# Nanobody substitutions against the poxvirus phosphatase OPG106

Our target was the poxvirus dual specificity protein phosphatase OPG106: MDKKSLYKYLLLRSTGDMHKAKSPTIMTRVTNNVYLGNYKNAMDAPSSEVKFKYVLNLTMDKYTLPNSNINIIHIPLVDDTTTDISKYFDDVTAFLSKCDQRNEPVLVHCAAGVNRSGAMILAYLMSKNKESLPMLYFLYVYHSMRDLRGAFVENPSFKRQIIEKYVIDKN

Our starting nanobody, numbered sequentially along the chain like the target, was: QWQLVESGGGLVQAGGSLRLSCTASGFNFLFGMLGWYRQTAGNEREWVAFIRNNGRTNYADSVKGRFTISRDNAKNTVYLQMNSLKPEDTAVYYCAAILRYLKKTSWGQGTPVTVSS

Modelled complex:
Amino acid sequence: MDKKSLYKYLLLRSTGDMHKAKSPTIMTRVTNNVYLGNYKNAMDAPSSEVKFKYVLNLTMDKYTLPNSNINIIHIPLVDDTTTDISKYFDDVTAFLSKCDQRNEPVLVHCAAGVNRSGAMILAYLMSKNKESLPMLYFLYVYHSMRDLRGAFVENPSFKRQIIEKYVIDKN
Amino acid sequence: QWQLVESGGGLVQAGGSLRLSCTASGFNFLFGMLGWYRQTAGNEREWVAFIRNNGRTNYADSVKGRFTISRDNAKNTVYLQMNSLKPEDTAVYYCAAILRYLKKTSWGQGTPVTVSS
């Protein structure tokens, strides 16, 4: 299957779903230590039962979390069709991998917990593929996350960037 | 990558109840469809119940209304509550993780259940 056909197939199989997706309000534990959430989940992180060591803030809003020991890492991203998020994939996935290895909980968030943060979570999950065909692994991870959260990586540009990096290019 | 460990099997009288547990290890507990199968001597494994990561459940007709599957994501555990047990429920019960799109199923070692009349 050539690259254009594979790309169109994966877009079709990850869109065109008849289900109505809603933005999640509750953060999701994605791995032992990596969580996906929205802006409110980040504001509530100091009072969470999860003892977060890090918050990865992917919104344009620079904020502080007073009265907490949480380290905020800020990568300001715009949720549009022109932003290149793929230049952060290697650094973010390596950081999240270290959080899992060191048992250091991290919340990855944007405004709605759908596109910017969803894309970085999807990149991380794709980066962990050791044994499966990348195409099948993408479908497995993407649909598992949609089943769990509803709305997940609905931005088609971000989805294209993940497919190119982790399915087509195998970087 | 997946390890599944069942517990809670044993001997019980007809009409009684039993709760099976299956604890999963590995980071992907939340992604798989989890379920229970059972096998009697000389027969193929038959599905009993499954639960998706969003909590949606399905049951075989033979157990509807008597068995309840649930999951506790904090404990990485799936449960099968078996009520109103019948002798025909006697089987080895297997926990399974079904990895959609990967066409893979991971199995536990099984826990025997005997329902005496």
């Amino acid at each position: 299957m050539d690259k254009k056909s594979l790309y169109k197939y994966l877009l079709l199989r990850s869109t065109g779903d008849m289900h109505k997706a809603k933005s999640p309000t509750i953060m999701t534990r994605v791995t032992n230590n990596v969580y996906l959430g929205n802006y409110k989940n980040a504001m509530d992180a100091p009072s969470s039962e999860v003892k977060f060591k890090y918050v990865l803030n992917l919104t344009m809003d620079k904020y502080t979390l007073p009265n907490s020991n949480i380290n905020i890492i800020h990568i300001p991203l715009v949720d549009d069709t022109t932003t290149d998020i793929s230049k952060y994939f290697d650094d973010v996935t390596a950081f999240l991998s270290k959080c899992d290895q060191r048992n250091e909980p991290v919340l990855v968030h944007c405004a709605a917990g759908v596109n910017r943060s969803g894309a970085m979570i999807l990149a991380y999950l794709m980066s962990k593929n050791k044994e499966s065909l990348p195409m099948l692994y993408f479908l497995y991870v993407y649909h598992s996350m949609r089943d769990l959260r509803g709305a997940f990586v609905e931005n088609p540009s971000f989805k294209r960037q993940i497919i190119e990096k982790y399915v087509i290019d195998k970087n | 990558q997946w390890q599944l460990v069942e517990s809670g099997g044993g001997l019980v009288q007809a009409g009684g109840s039993l709760r099976l547990s299956c604890t999963a290890s590995g980071f992907n507990f939340l992604f798989g469809m989890l379920g229970w199968y059972r096998q009697t001597a000389g027969n193929e494994r038959e599905w009993v119940a499954f639960i998706r990561n969003n909590g949606r459940t399905n049951y075989a007709d033979s157990v509807k209304g008597r068995f309840t599957i649930s999951r506790d994501n904090a404990k990485n555990t799936v449960y099968l509550q078996m009520n109103s047990l019948k002798p025909e429920d006697t089987a080895v019960y297997y926990c399974a993780a079904i990895l959609r799109y990967l066409k893979k199923t991971s199995w536990g070692q099984g826990t025997p259940v005997t329902v005496s009349s």

Every structure and change in binding described here was predicted by computation, and none was measured at the bench.

## G32L and Y101W

We began with two of the binder's loops. G32, in CDR1, only grazed target Y140, while Y101, in CDR3, lay against target L139, Y140 and H143.

Together, G32L and Y101W were likely a setback, so the starting sequence remained our working design. The mutant could not be placed reliably on the target. Both substitutions added bulk near target Y140, which may have crowded it.

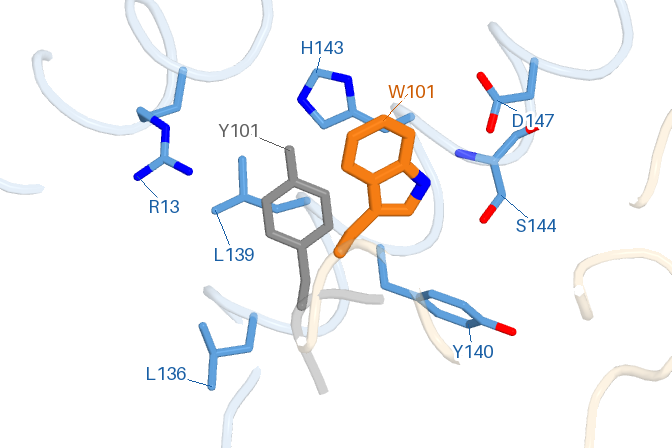
Y101W is shown with the old side chain in gray, the new one in orange, and target residues including L139, Y140 and H143 in blue. Throughout, dashed lines are the polar contacts of just the one model drawn; the text goes by what most predictions agree on, which may be fewer bonds.

## F31P and L102I

In CDR1, F31 nestled against target L125, Y140, S144 and M145, with a backbone hydrogen bond to S144. In CDR3, L102 met target L136 and Y140.

With F31P and L102I, predicted affinity fell, and no dependable binding mode emerged. Proline restricts the backbone and lacks an amide hydrogen, so it may have disturbed CDR1, though isoleucine could have contributed.

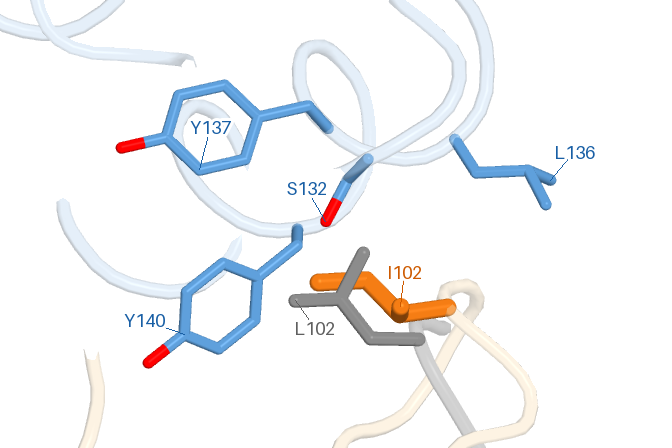
L102I is shown with target L136, Y137 and Y140.

## L99D

Next came a single substitution at L99, a CDR3 residue resting on target Y140.

The complex bearing L99D was likely far looser than with the working design, and its geometry was uncertain. Perhaps, in this sequence context, nothing repaid the cost of stripping water from a charged group beside that ring.

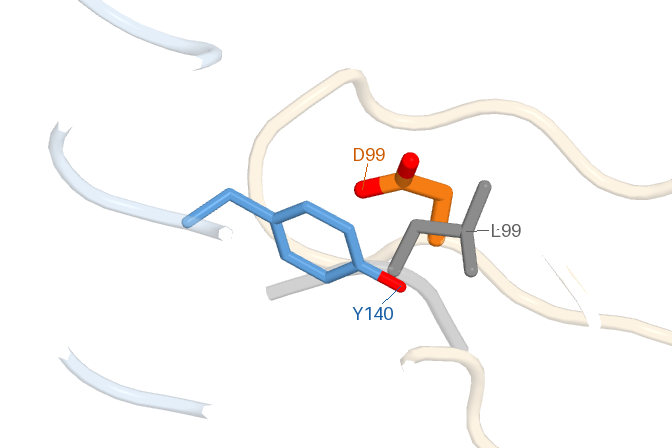
L99D appears beside target Y140.

## N28M and L30Y

Back in CDR1, N28 had no consistent partner, and L30 just brushed target R29 and L148.

The combination of N28M and L30Y was likely a major setback. No trustworthy complex was available to explain it, although tyrosine may have been too large for position 30.

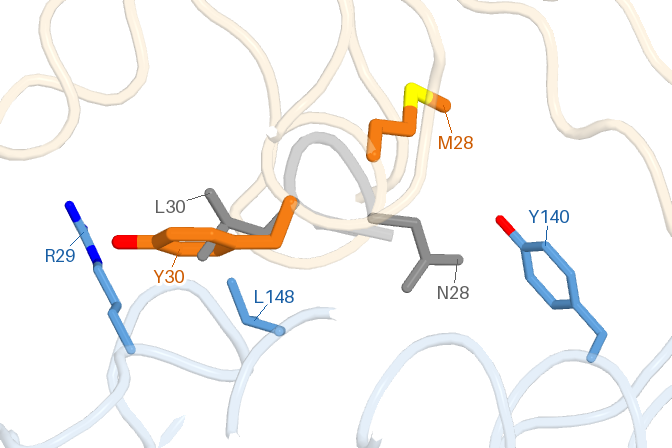
L30Y and N28M are drawn with target R29, Y140 and L148.

## F31Y and R52S

This mutant added a hydroxyl to binder F31, which sat among target L125, Y140, S144 and M145. It also shortened R52, a CDR2 residue in faint contact with target D147.

As a result, predicted affinity dropped sharply, and we stayed with the starting sequence. The mutant's placement was unclear. A hydroxyl might suit that largely nonpolar patch poorly, but we could not separate its effect from the loss of arginine.

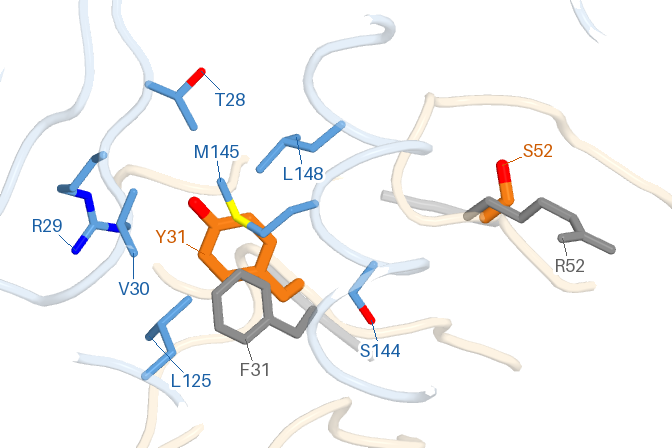
The F31Y and R52S mutant is overlaid on the earlier design's pose, with target residues including L125, S144 and M145.

## L30I and F31L

Here binder L30, lightly touching target R29 and L148, became isoleucine. Its neighbor F31, against target L125, Y140, S144 and M145, became leucine.

The resulting complex was likely far tighter, and this mutant became the working design. I30 settled against target R29, V30 and T31, while L31 kept target L125, S144 and M145. Over in CDR3, L102 now reached target E131, and binder K104 formed a salt bridge with that same glutamate. Compact aliphatic side chains may have let the whole nanobody seat better, though the credit belonged to the pair.

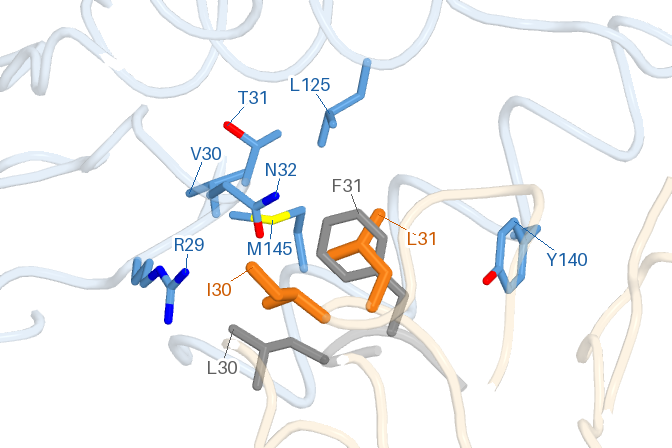
F31L and L30I appear with target R29, V30, T31, L125 and M145.

## L99W and K104Y

We then put aromatic rings at two CDR3 positions: L99, which leaned on target Y140, and K104, the charged partner of target E131.

These substitutions were likely a large step backward, and they left no convincing complex. Tyrosine could not supply the salt bridge, and tryptophan may have overfilled the space beside target Y140.

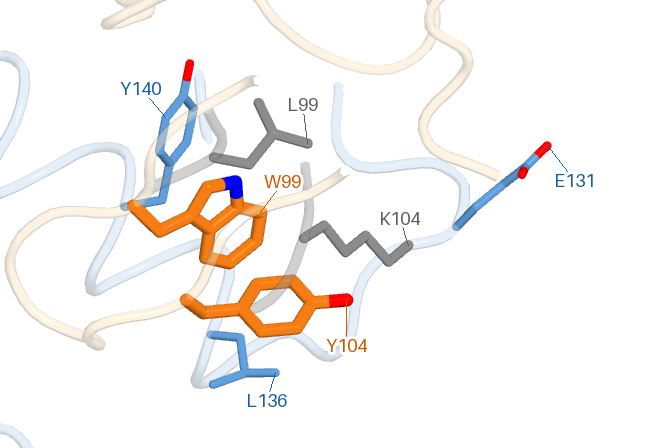
L99W and K104Y are shown with target E131, L136 and Y140.

## N53L and K104H

In CDR2, N53 hydrogen bonded to the backbone of target S144 and touched target L148. Binder K104 was paired with target E131.

With N53L and K104H, much of the predicted affinity was lost, along with any well-defined placement. Leucine's side chain cannot hydrogen bond, and histidine is mostly neutral, so either missing interaction could have mattered.

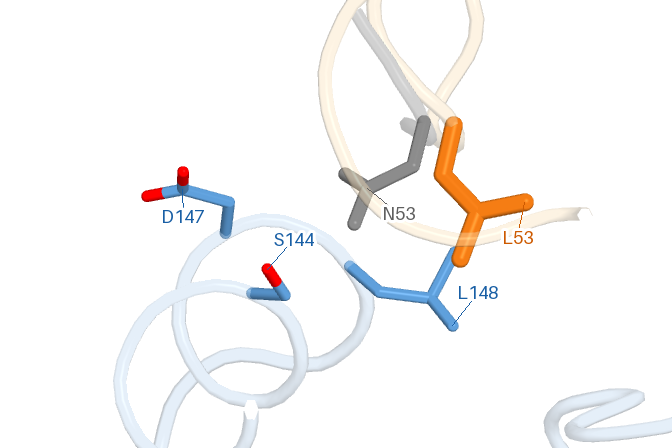
N53L is overlaid on the earlier design's pose beside target S144, D147 and L148.

## M33D

Next we placed a negative charge at M33, a CDR1 residue without a lasting target contact.

The complex bearing M33D was likely tighter, and we carried the substitution forward. D33 had no steady partner either, and binder L102 and K104 lost their contacts with target E131. The contacts therefore did not explain the gain.

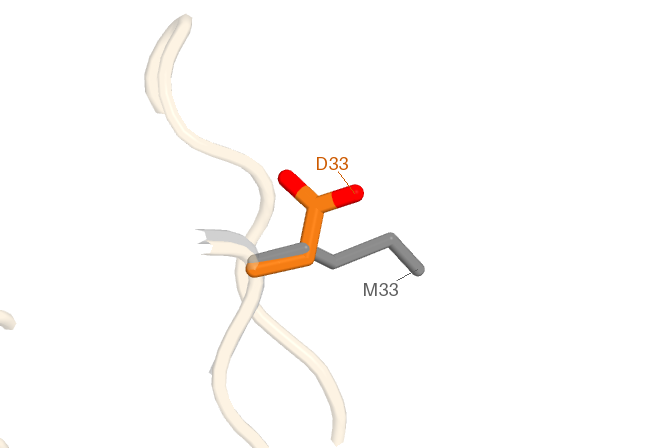
M33D is shown with no target residue close enough to draw.

## L99D alongside D33

With D33 in place, we returned to binder L99, still lying against target Y140.

L99D was likely a severe setback here too. The aspartate still touched target Y140, but binder L102 lost contact with that ring, and binder N54 lost a hydrogen bond to the backbone of target D147. That suggested a disturbance spreading beyond the substituted site.

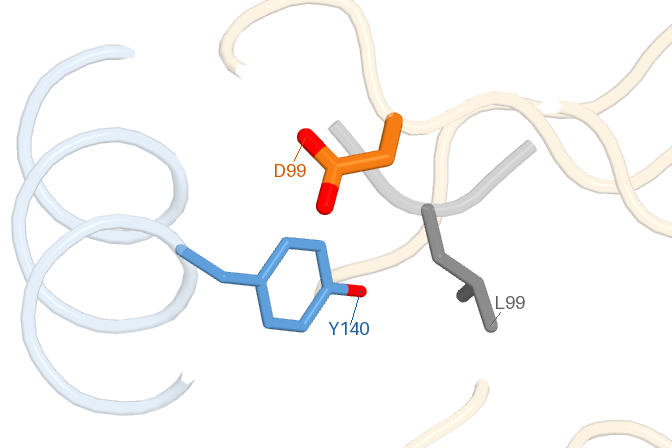
L99D is drawn with target Y140.

## I30Y and R100D

Binder I30 lay along the target loop of R29, V30 and T31, while R100, in CDR3, formed a salt bridge with target D147.

As a result of I30Y and R100D, computed affinity declined. Y30 retained the loop contacts, reached target N32, and hydrogen bonded to target R29 and N32. However, D100 had no stable partner, and binder L31 slipped off target L125. Apparently the new hydrogen bonds did not offset the charge reversal, the added bulk, or both.

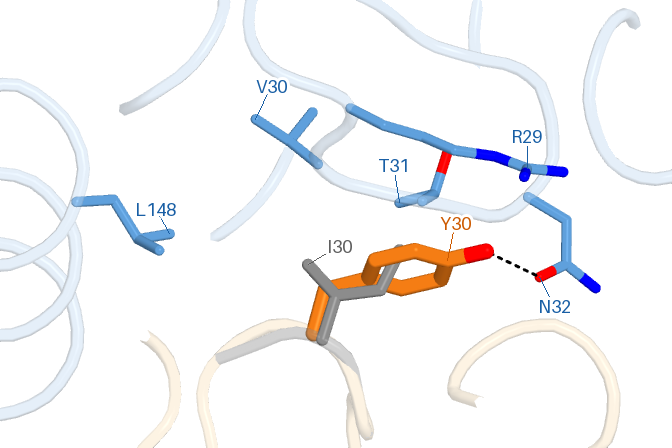
I30Y appears with target R29, V30, T31 and N32.

## I30W

This time we changed binder I30 alone, offering tryptophan to its partners, target R29, V30 and T31.

That complex was likely much looser than with the working design. W30 kept those partners and added target N32, but the hydrogen bond from binder N54 to the backbone of target D147 disappeared. A large ring may have gained local contact at the expense of the fit elsewhere.

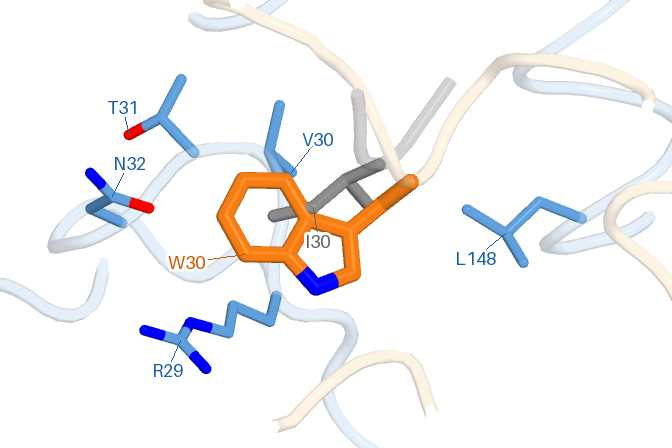
I30W is shown with target R29, V30, T31 and N32.

## D33N and L99D

This mutant neutralized binder D33, which had no regular target contact, and put aspartate at binder L99, against target Y140.

The pair was likely an improvement and became our working design. N33 still lacked a steady partner, and D99 still met target Y140, so the contacts offered no explanation. Since L99D alone had fared badly on the same background, D33N made the difference. Relieving repulsion between the aspartates could be only part of the story, because L99D had also fared badly with M33. Perhaps asparagine helped the loops accommodate D99.

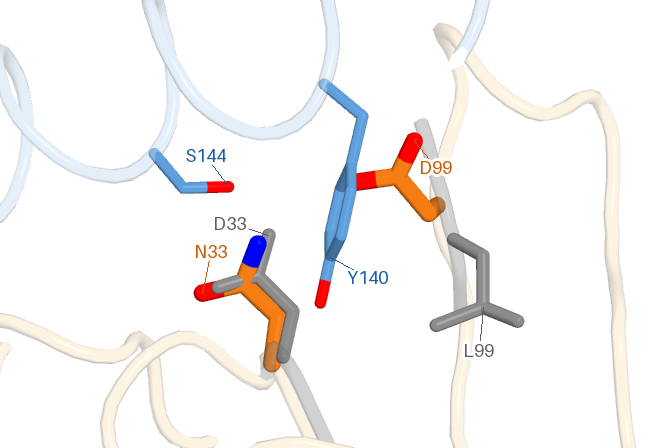
L99D and D33N are drawn with target Y140 and S144.

## D99A and Y101N

We next trimmed two CDR3 side chains: D99, on target Y140, and Y101, which spanned target L139, Y140 and H143.

With D99A and Y101N, predicted affinity rose, and we kept both. A99 maintained contact with target Y140, while N101 held target L139 and Y140 but gave up H143. Removing the charge, reducing the bulk, or both may have eased the loop against this helix.

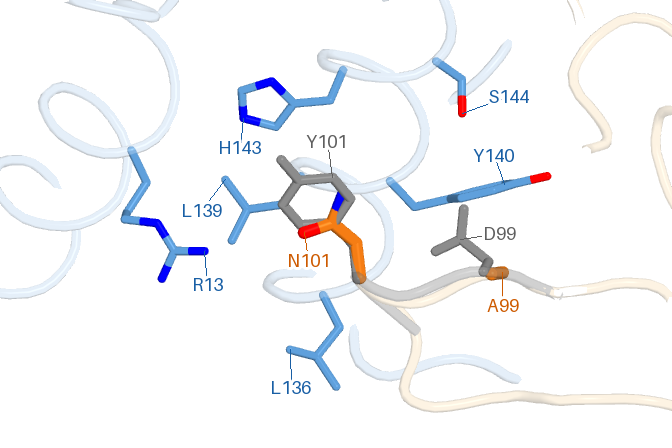
Y101N and D99A appear with target L139, Y140 and H143.

## A99K and N101S

At the same binder positions, lysine replaced A99, which touched target Y140, and serine replaced N101, which touched target L139 and Y140.

The mutant complex was likely far looser. Both new residues met target Y140, but S101 no longer reached target L139. Serine may have been too short, or the long, charged lysine hard to accommodate.

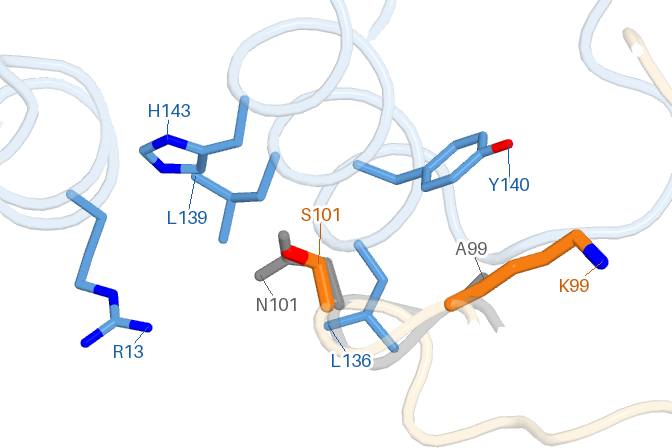
N101S and A99K are shown with target L139, Y140 and H143.

## A99Q and N101Y

Again we started from binder A99, against target Y140, and binder N101, against target L139 and Y140.

Introducing A99Q and N101Y was likely a setback, so we retained neither. Y101 recovered target H143, but Q99 only skimmed target Y140. The larger pair may have fitted less snugly against the helix.

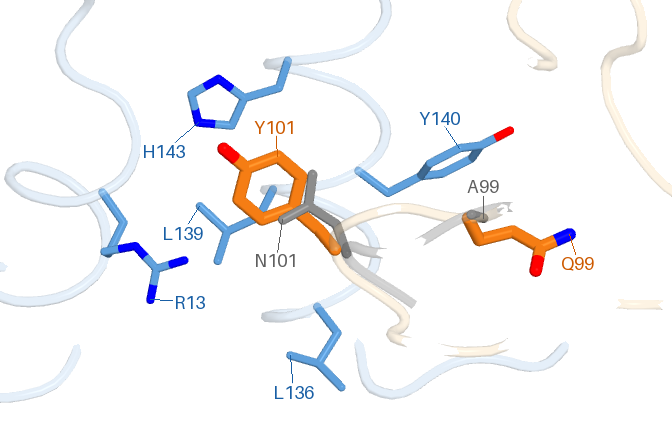
N101Y and A99Q are drawn with target L139, Y140 and H143.

## What the predictions favored

The best design overall came from the D99A and Y101N mutant, and it was predicted to bind far better than the start, with a confidently modelled interface. Relative to the start it carried L30I, F31L, M33N, L99A and Y101N: QWQLVESGGGLVQAGGSLRLSCTASGFNFILGNLGWYRQTAGNEREWVAFIRNNGRTNYADSVKGRFTISRDNAKNTVYLQMNSLKPEDTAVYYCAAIARNLKKTSWGQGTPVTVSS

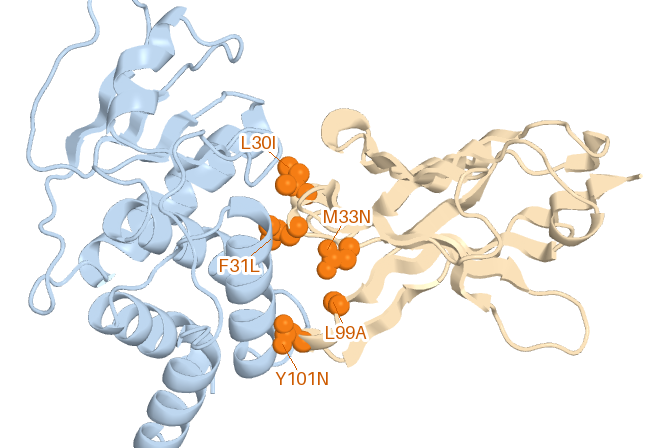
The whole final complex is shown with the target in pale blue, the binder in pale orange, and side chains that differ from the start as orange spheres.

So what did this target want? In CDR1, the predictions favored medium-sized aliphatic side chains: I30 along the target loop from R29 to T31, and L31 against target L125, S144 and M145. Around them, binder asparagines N28, N53 and N54 hydrogen bonded to the target backbone at V30, S144 and D147, respectively.

In CDR3, they favored modest, uncharged side chains around target Y140. A99 touched the ring, N101 also reached target L139, and L102 added target L136 and Y137. Binder K104 paired with target E131 in the best design, although one improvement had come despite losing that bridge. Binder position 33 mattered without steady contact, and asparagine was preferred there, at least alongside D99.

The predictions argued against large aromatics at binder position 30, and against aspartate at 99 without N33. Less certainly, because the substitutions came in pairs, they disfavored proline or tyrosine at 31, long side chains at 99, tryptophan at 101, and giving up the polar interactions of binder N53 or R100. Overall, they favored side chains that let all three loops sit on the target together over those that simply touched more of it.